A glutamate on a helix of the target faces the antibody's heavy chain, with a threonine, a valine and several aspartates close by. The target is an integration host factor-like helix-two turn-helix domain-containing protein from Micrococcaceae, and the binder is an antibody Fv. Every structure and binding outcome here is computed, and none comes from a measurement.

Target sequence: MALKELTSEEREAARSKALQARTARADLKESFRAGKTTLQSVFETADVDDAIGRMRTVDLLQTLQGVGEVRAAKIMETCGISPNRRLRGLGRRQREALIAYIGR

Starting design: VH: EVQLVQSGAEVKKPGESLKISCKGSGYSLTDYNVAWVRQMPGKGLEWMGMINMGNSDTRYSPSFQGQVTISADKSITTAYLQWSSLKASDTAMYYCARTIPYYKYHLYYWGQGTLVTVSS VL: DIVMTQTPLSSPVTLGQPASISCRSSQSLLDDKGYNQLSWLQQRPGQPPRLLIYKGLNRVSGVPDRFSGSGAGTDFTLKISRVEAEDVGVYYCMQGLQDPFTFGGGTKVEIK

Here is the predicted structure of the unmutated complex.
């Protein structure tokens, strides 16, 4: 056995956690797309929530109407953000630039 | 980062009024809740109520409805807990705590507490 | 009101050994989006409470991974895999599903 066996309870907990993470990302992306959540609020959430903090910046931007892969990459380039950067990894200046660019 | 700083300890007599404060520092974000939580000496935690810092919607635990007033001054990011007439049984530690805008049901940040002592 | 029942009341533990704290709610804490609106708080002696776990199992960023939450619906557990001296204090569960928000009675973790 190459890996330690998990109990039935441990397996259920891992599945529940994974489902909660996927749901949290989807819900936040929809709230952001709909204008119900500001980008500043997204950053505050990313600082406390690992599921949100690990979301790629490009994935969040693509939730905006008319923003596909190319446009998201251009926005990030303009704000000095590397293509693979996750939300929690954005510095204060990068966050401010992105908020200003998008207009909240 | 985000901090909640509460007003200092108070020693009062029964019948006196009191207003204690909870000042947040940081962002201009306002769509979050500030809760007041009571801890009587040697006892557990009790949620007294919350105010939304964006729209001033205020909710009270039934146990505290009519006993205290929760209010805010959004221009200085400050929430208040107020008694019109203190009782000895109001002797307790009072904490403020806040949510974040996206997750409004968990108390992420806590103030240092304000000890209120009411005695003759 | 949703009643939150914690056990044990006191949990004396040897340093380096695990601790397990149970919280049971009188109603399911699952909201309409599939989240359990359950928090775990730590209160060290003389300090304000501190959020450890939200939504039943999510550690706040910066909370040591020896703390874990589990459970769903009405039964939740906080585990400390290896108790350290700094973990001494009282632990509370809290539900945020409906007003009034309510806390468990607390569990005192102490070193024996």
């Amino acid at each position: 056995m190459a890996l330690k066996e998990l109990t039935s309870e441990e397996r259920e907990a891992a599945r529940s956690k994974a489902l909660q993470a996927r749901t949290a990302r989807a819900d936040l992306k929809e709230s952001f797309r709909a204008g119900k959540t500001t980008l500043q609020s997204v950053f505050e959430t990313a600082d406390v929530d690992d599921a949100i903090g690990r979301m790629r910046t490009v994935d969040l931007l693509q939730t905006l109407q008319g923003v596909g892969e190319v446009r998201a990459a251009k926005i990030m380039e303009t704000c000095g953000i590397s293509p693979n950067r996750r939300l929690r990894g954005l510095g204060r200046r990068q966050r401010e630039a992105l908020i200003a660019y998008i207009g909240r | 980062e985000v901090q909640l700083v509460q007003s200092g300890a108070e020693v009062k007599k029964p019948g006196e009024s009191l207003k204690i404060s909870c000042k947040g520092s940081g962002y201009s974000l306002t769509d979050y809740n500030v809760a007041w939580v009571r801890q009587m000496p040697g006892k557990g935690l009790e949620w007294m109520g919350m105010i939304n810092m964006g729209n001033s919607d205020t909710r009270y635990s039934p146990s505290f409805q009519g006993q205290v007033t929760i209010s805010a001054d959004k221009s200085i990011t400050t929430a208040y807990l107020q008694w019109s007439s203190l009782k000895a049984s109001d002797t307790a530690m009072y904490y403020c705590a806040r949510t974040i805008p996206y997750y409004k049901y968990h108390l992420y940040y806590w103030g240092q507490g304000t000890l209120v002592t009411v005695s003759s | 009101d949703i009643v939150m029942t914690q056990t044990p009341l006191s949990s004396p533990v040897t340093l380096g050994q695990p601790a397990s704290i149970s919280c049971r709610s009188s109603q399911s804490l699952l909201d309409d989006k599939g989240y359990n609106q359950l928090s775990w708080l730590q209160q060290r002696p003389g300090q304000p409470p501190r959020l450890l776990i939200y939504k039943g199992l999510n550690r706040v960023s910066g909370v040591p991974d020896r703390f874990s939450g589990s459970g769903a619906g009405t039964d939740f557990t906080l585990k400390i895999s290896r108790v350290e001296a700094e973990d001494v204090g009282v632990y509370y569960c809290m539900q945020g599903l409906q007003d009034p928000f309510t806390f468990g009675g607390g569990t005192k973790v102490e070193i024996k």

Binder residues are marked heavy or light and are numbered sequentially along each chain, without an antibody numbering scheme. The glutamate is target Glu44, which begins in a salt bridge with heavy Arg98.

Problem: If light Tyr35Leu were the only difference from the starting design, would binding remain the same?

Solution: Yes, it is predicted to stay about the same. The CDR-L1 tyrosine hydrogen-bonds to target Asp27, whereas leucine rests against target Thr23. Among other shifts, heavy Tyr102 picks up a hydrogen bond to Asp27, which may compensate. The starting design is kept.

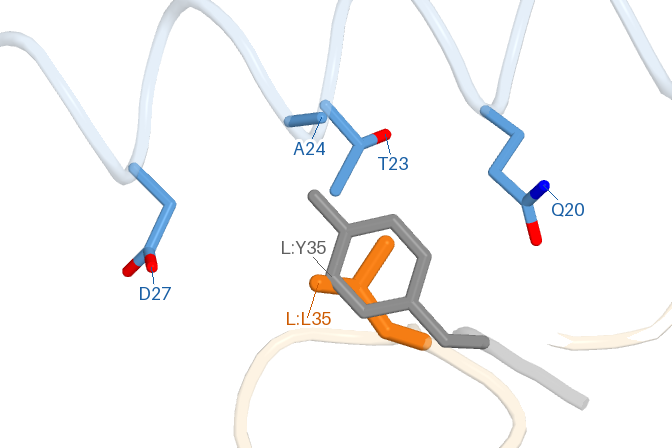
Light Tyr35Leu, with the old side chain in gray, the new one in orange, and target Gln20, Thr23, Ala24 and Asp27 in blue. Each close-up shows one of several predicted models, with close polar atoms joined by dashes; a bond that most other predictions lack is treated as absent in the text.

Problem: Does heavy Tyr103Phe disrupt the binder's association with the target?

Solution: No, predicted association is essentially unaffected. This CDR-H3 residue loses its hydrogen bond to target Asp49, but the ring still lies against target Thr45 and Asp49. The hydroxyl therefore seems dispensable, though with nothing gained, tyrosine stays.

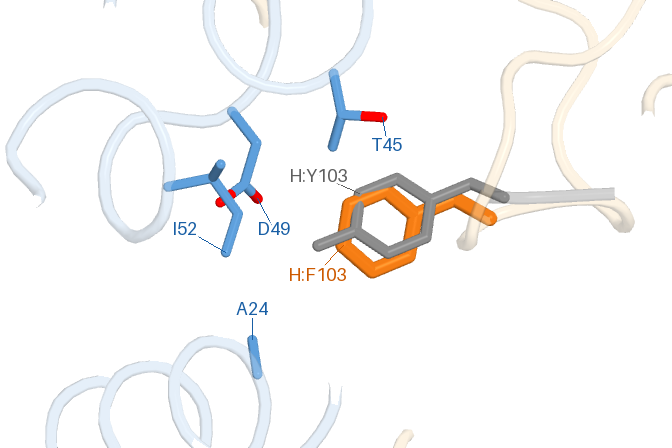
Heavy Tyr103Phe beside target Ala24, Thr45, Asp49 and Ile52.

Problem: Is binding to the target preserved in the light Asp31Asn mutant?

Solution: Yes, it is essentially preserved in the prediction. The substitution removes a negative charge from CDR-L1, but neither side chain makes lasting contact with the target, which probably explains the indifference. It is not carried forward.

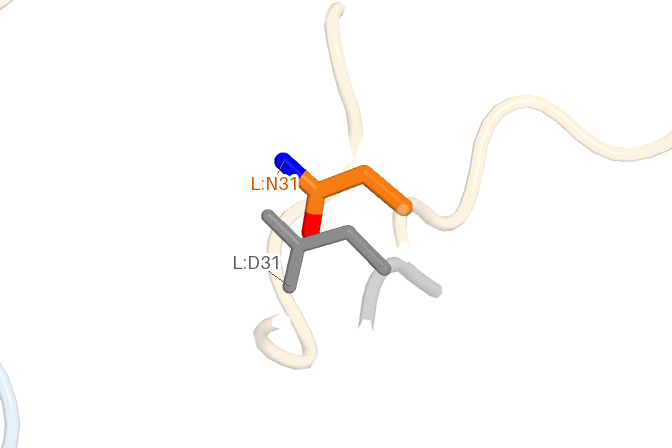
Light Asp31Asn, with no target residue near enough to draw.

Problem: Would the binder bind better or worse after heavy Leu29Val?

Solution: Better, by prediction. In CDR-H1, leucine touches target Gln40 and Ser41, while the shorter valine keeps only Gln40. A compact, beta-branched side chain may seat the loop more comfortably, but the contacts alone do not explain the gain. This mutant becomes the best design so far.

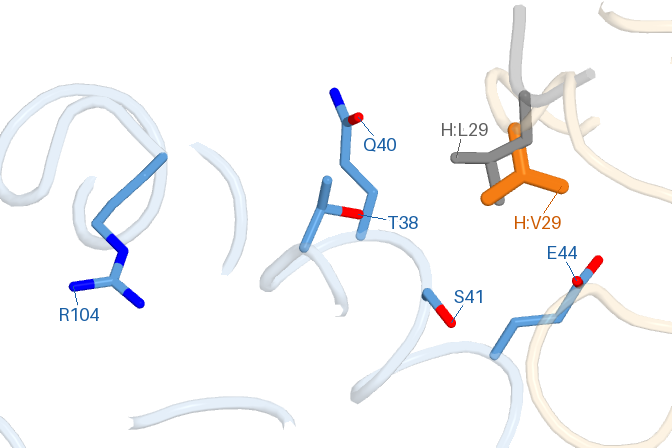
Heavy Leu29Val near target Gln40, Ser41 and Glu44.

Problem: For binding to the target, is the heavy Ile100Phe mutant an upgrade or a downgrade?

Solution: A predicted downgrade. The CDR-H3 isoleucine leans on target Glu44, and phenylalanine meets target Val48 instead. New contacts from heavy Pro101 to Glu44 and from light Tyr35 to target Thr23 do not make up the difference. Isoleucine's shape plausibly fits better along the nonpolar stem of the glutamate, and it stays.

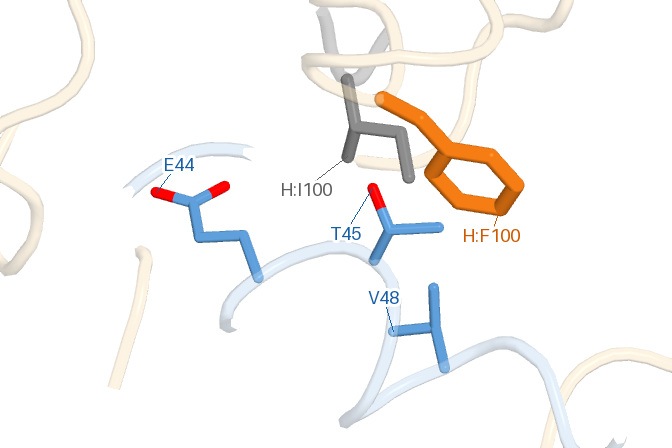
Heavy Ile100Phe with target Glu44, Thr45 and Val48.

Problem: If heavy Arg98Lys were the only difference from the best design so far, would binding remain the same?

Solution: No, it is expected to decrease. Either residue, at the base of CDR-H3, forms a salt bridge with target Glu44. The mutant even adds contacts, from heavy Tyr109 to target Val48 and from light Asn58 to target Gln20, so the contacts do not account for the loss. Arginine's broad, flat guanidinium group may engage the carboxylate better than lysine's amine. Arginine is retained.

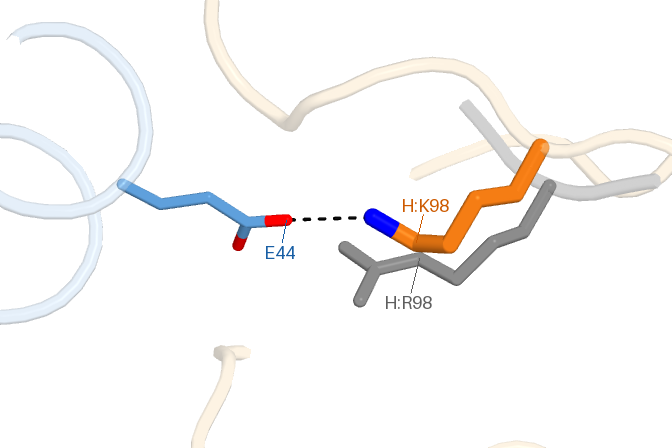
Heavy Arg98Lys with target Glu44.

Problem: Does heavy Tyr102Ile disrupt association with the target?

Solution: No, modelled association is about unchanged. The CDR-H3 tyrosine hydrogen-bonds to the backbone of target Asp27 and Leu28, and sits against Leu28 and Thr45. Isoleucine gives up those bonds, keeps the packing and extends it to target Ser41 and Val42, while light Tyr35 bonds to the backbone of target Ala24. The exchange seems roughly even, and tyrosine remains.

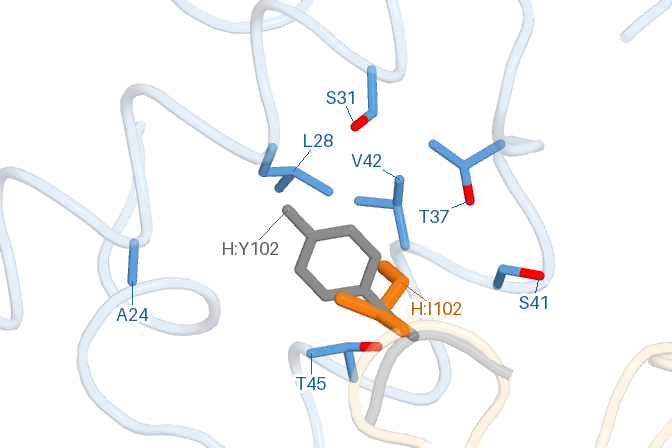
Heavy Tyr102Ile among target Ala24, Leu28, Ser41, Val42 and Thr45.

Problem: Is binding preserved in the light Ser61Asn mutant?

Solution: Yes, computed binding is essentially preserved. Both versions of this CDR-L2 residue touch target Val48 and share a backbone-to-backbone hydrogen bond with it. Serine also bonds to target Arg88, whereas asparagine rests against that arginine and bonds to the backbone of target Asp47. One polar contact apparently stands in for another, and serine is kept.

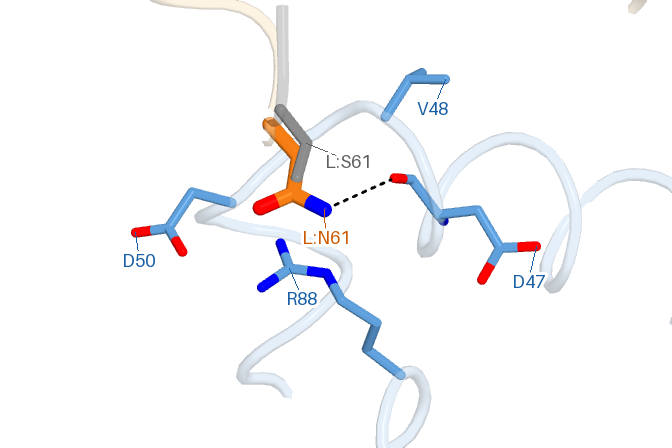
Light Ser61Asn beside target Asp47, Val48, Asp50 and Arg88.

Problem: Would the binder bind better or worse after heavy Ser28Thr?

Solution: Neither, as predicted binding is similar. Serine and threonine alike only graze target Gln40 from CDR-H1, so the extra methyl group probably has little to act on. The substitution is left behind.

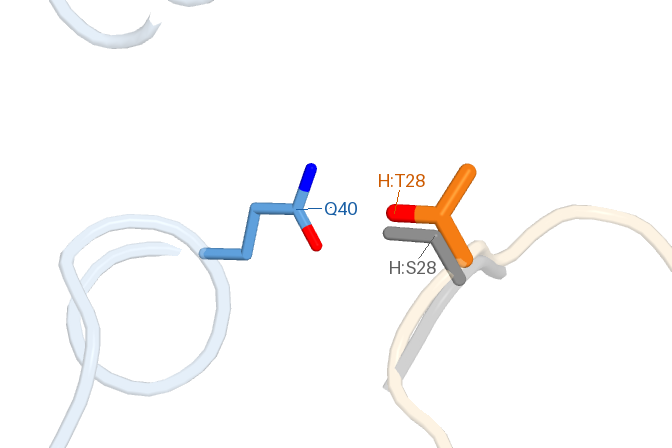
Heavy Ser28Thr near target Gln40.

Problem: For binding, is heavy Tyr103His an upgrade or a downgrade?

Solution: A downgrade in the prediction. Histidine keeps both the hydrogen bond and the packing with target Asp49 but loses target Thr45. Light Tyr35 and light Asn58 gain contacts with target Gln20 without rescuing the mutant. Recall that phenylalanine keeps Thr45, drops the hydrogen bond and costs little. Together, these mutants suggest that a larger, less polar ring covering Thr45 matters more than the bond. Tyrosine stays.

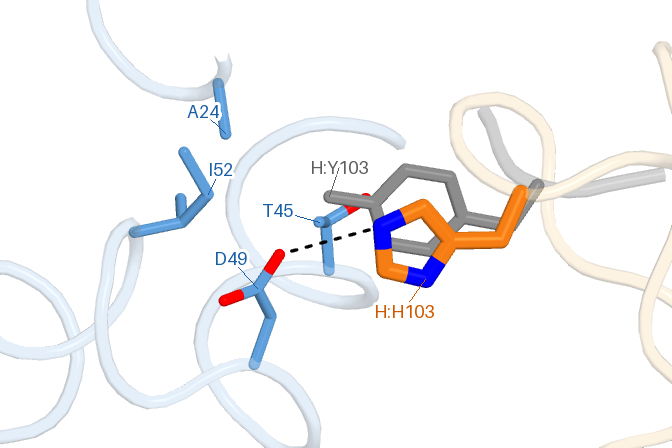
Heavy Tyr103His beside target Ala24, Thr45, Asp49 and Ile52.

Problem: If heavy Ile100Thr were the only change to the best design so far, would binding remain the same?

Solution: No, it is predicted to decrease. Threonine is beta-branched like isoleucine, but smaller and polar. It merely brushes target Glu44 and Val48, where isoleucine presses against Glu44, and light Tyr35 again picks up target Thr23. Since the larger phenylalanine also fares worse, the position appears to suit a medium-sized aliphatic side chain. Isoleucine is retained.

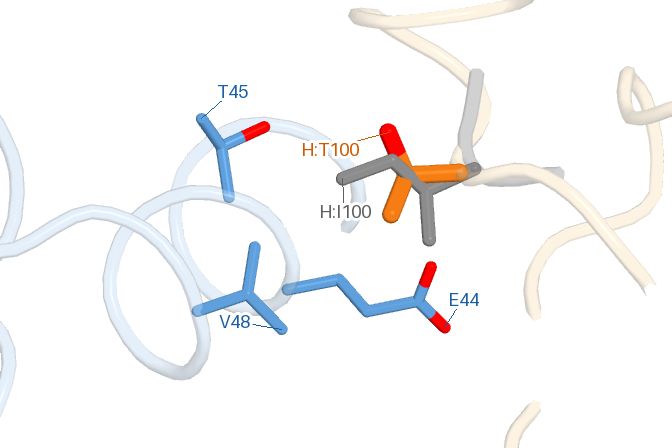
Heavy Ile100Thr with target Glu44, Thr45 and Val48.

Problem: Does heavy Tyr108Phe disrupt association with the target?

Solution: No, association is predicted to improve. Either ring in CDR-H3 lies against target Val48, so no new contact explains the result. Phenylalanine may suit this nonpolar neighbor because it has no hydroxyl needing water or a hydrogen-bond partner. The substitution joins heavy Leu29Val in the best design so far.

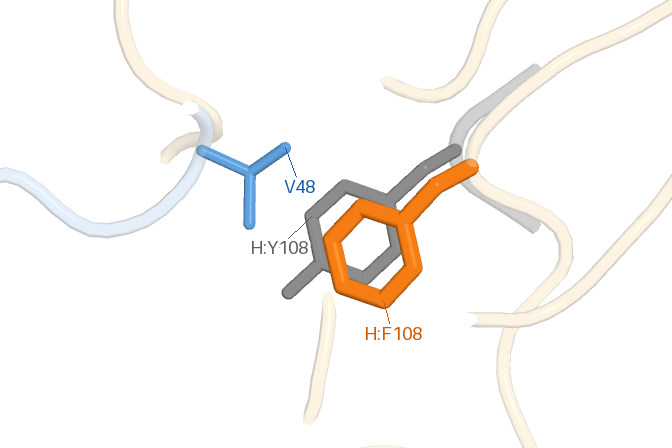
Heavy Tyr108Phe with target Val48.

Problem: Is binding preserved in the heavy Tyr27Asn mutant?

Solution: Yes, it is expected to be much the same. The CDR-H1 tyrosine hydrogen-bonds to target Asp47, and the shorter asparagine has no consistent contact with the target. That bond seems to contribute little, perhaps because water can replace it. The best design so far keeps its tyrosine.

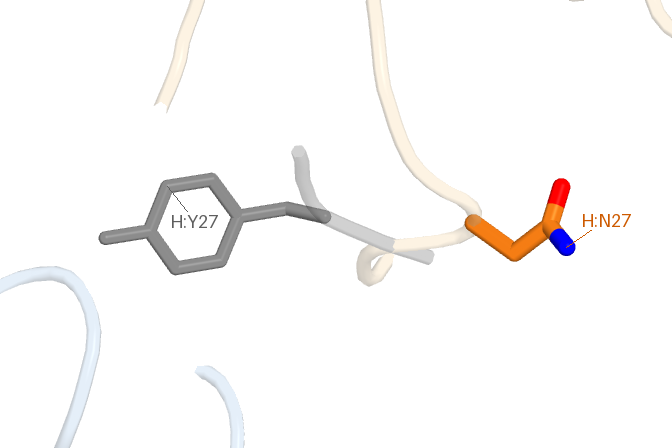
Heavy Tyr27Asn, with the old binder laid onto the new pose and no target residue near enough to draw.

Problem: Would the binder bind better or worse after heavy Pro101Ala?

Solution: Better, according to the prediction. Proline in CDR-H3 only skims target Ser41 and Glu44. Alanine makes a backbone hydrogen bond to Glu44, and heavy Val29 now reaches that glutamate too. Proline has no amide hydrogen to donate, so freeing the backbone nitrogen is a likely reason, although a change in loop shape could also help. The substitution is carried forward.

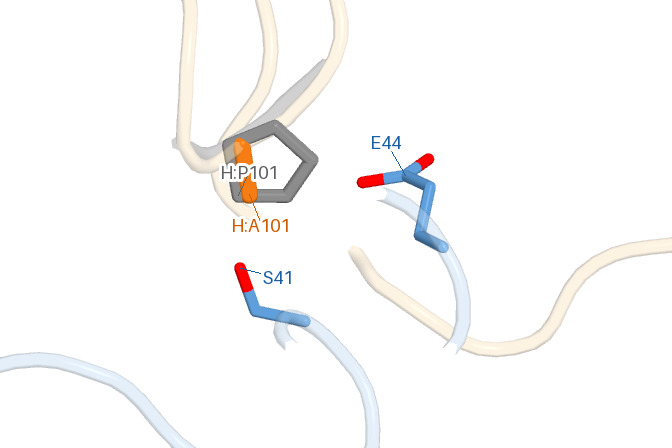
Heavy Pro101Ala near target Ser41 and Glu44.

Problem: For binding, is light Tyr54Ile an upgrade or a downgrade?

Solution: Neither, as the prediction is a sideways move. This framework tyrosine lies against target Asp49 and hydrogen-bonds to it, while isoleucine hardly reaches target Gln20 or Asp49. Heavy Val29 also loses target Glu44. New contacts may offset these losses: light Tyr35 and the backbone of light Lys55 engage Gln20, and light Leu57 meets target Ser16. Tyrosine is kept.

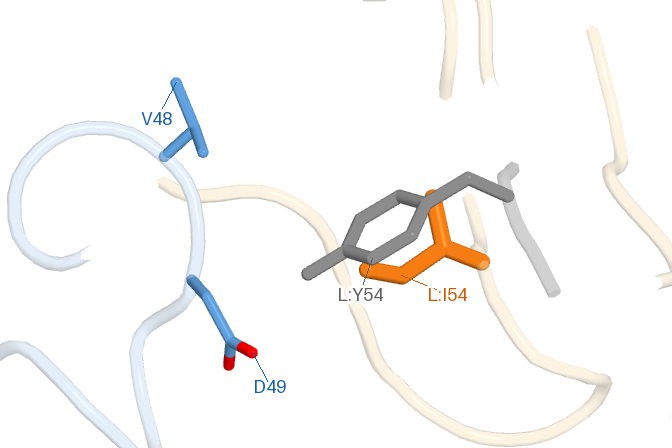
Light Tyr54Ile beside target Val48 and Asp49.

The best design overall carries heavy Leu29Val + Pro101Ala + Tyr108Phe with an unchanged light chain. Its predicted binding is far better than that of the starting design, and its interface is modelled with confidence.

Final design: VH: EVQLVQSGAEVKKPGESLKISCKGSGYSVTDYNVAWVRQMPGKGLEWMGMINMGNSDTRYSPSFQGQVTISADKSITTAYLQWSSLKASDTAMYYCARTIAYYKYHLFYWGQGTLVTVSS VL: DIVMTQTPLSSPVTLGQPASISCRSSQSLLDDKGYNQLSWLQQRPGQPPRLLIYKGLNRVSGVPDRFSGSGAGTDFTLKISRVEAEDVGVYYCMQGLQDPFTFGGGTKVEIK

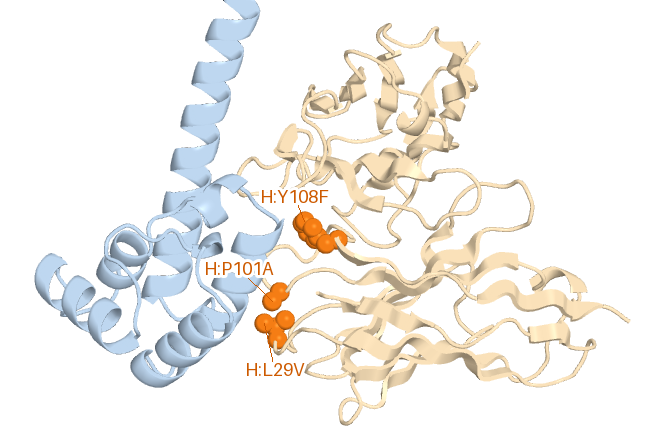
The whole final complex, with the target in pale blue, the binder in pale orange and the side chains that differ from the start as orange spheres.

Against this target, the predictions favor a heavy chain fitted closely to target Glu44, Thr45, Val48 and Asp49. Around Glu44, they prefer arginine at heavy 98 for the salt bridge, isoleucine at heavy 100 for packing, alanine at heavy 101 with its backbone free to hydrogen-bond, and a compact valine at heavy 29. They also favor tyrosine or phenylalanine at heavy 103 over Thr45 and Asp49, and phenylalanine at heavy 108 against Val48.

There is more latitude elsewhere, at least for substitutions made singly. Heavy 102 covers target Leu28 and Thr45 as either tyrosine or isoleucine, light 61 holds the Val48 backbone as either serine or asparagine, and the tyrosine hydrogen bonds at heavy 27, light 35 and light 54 can each be given up at little predicted cost. The choices to avoid, on these predictions, are lysine at heavy 98, a bulky aromatic or small polar residue at heavy 100, proline at heavy 101 and histidine at heavy 103.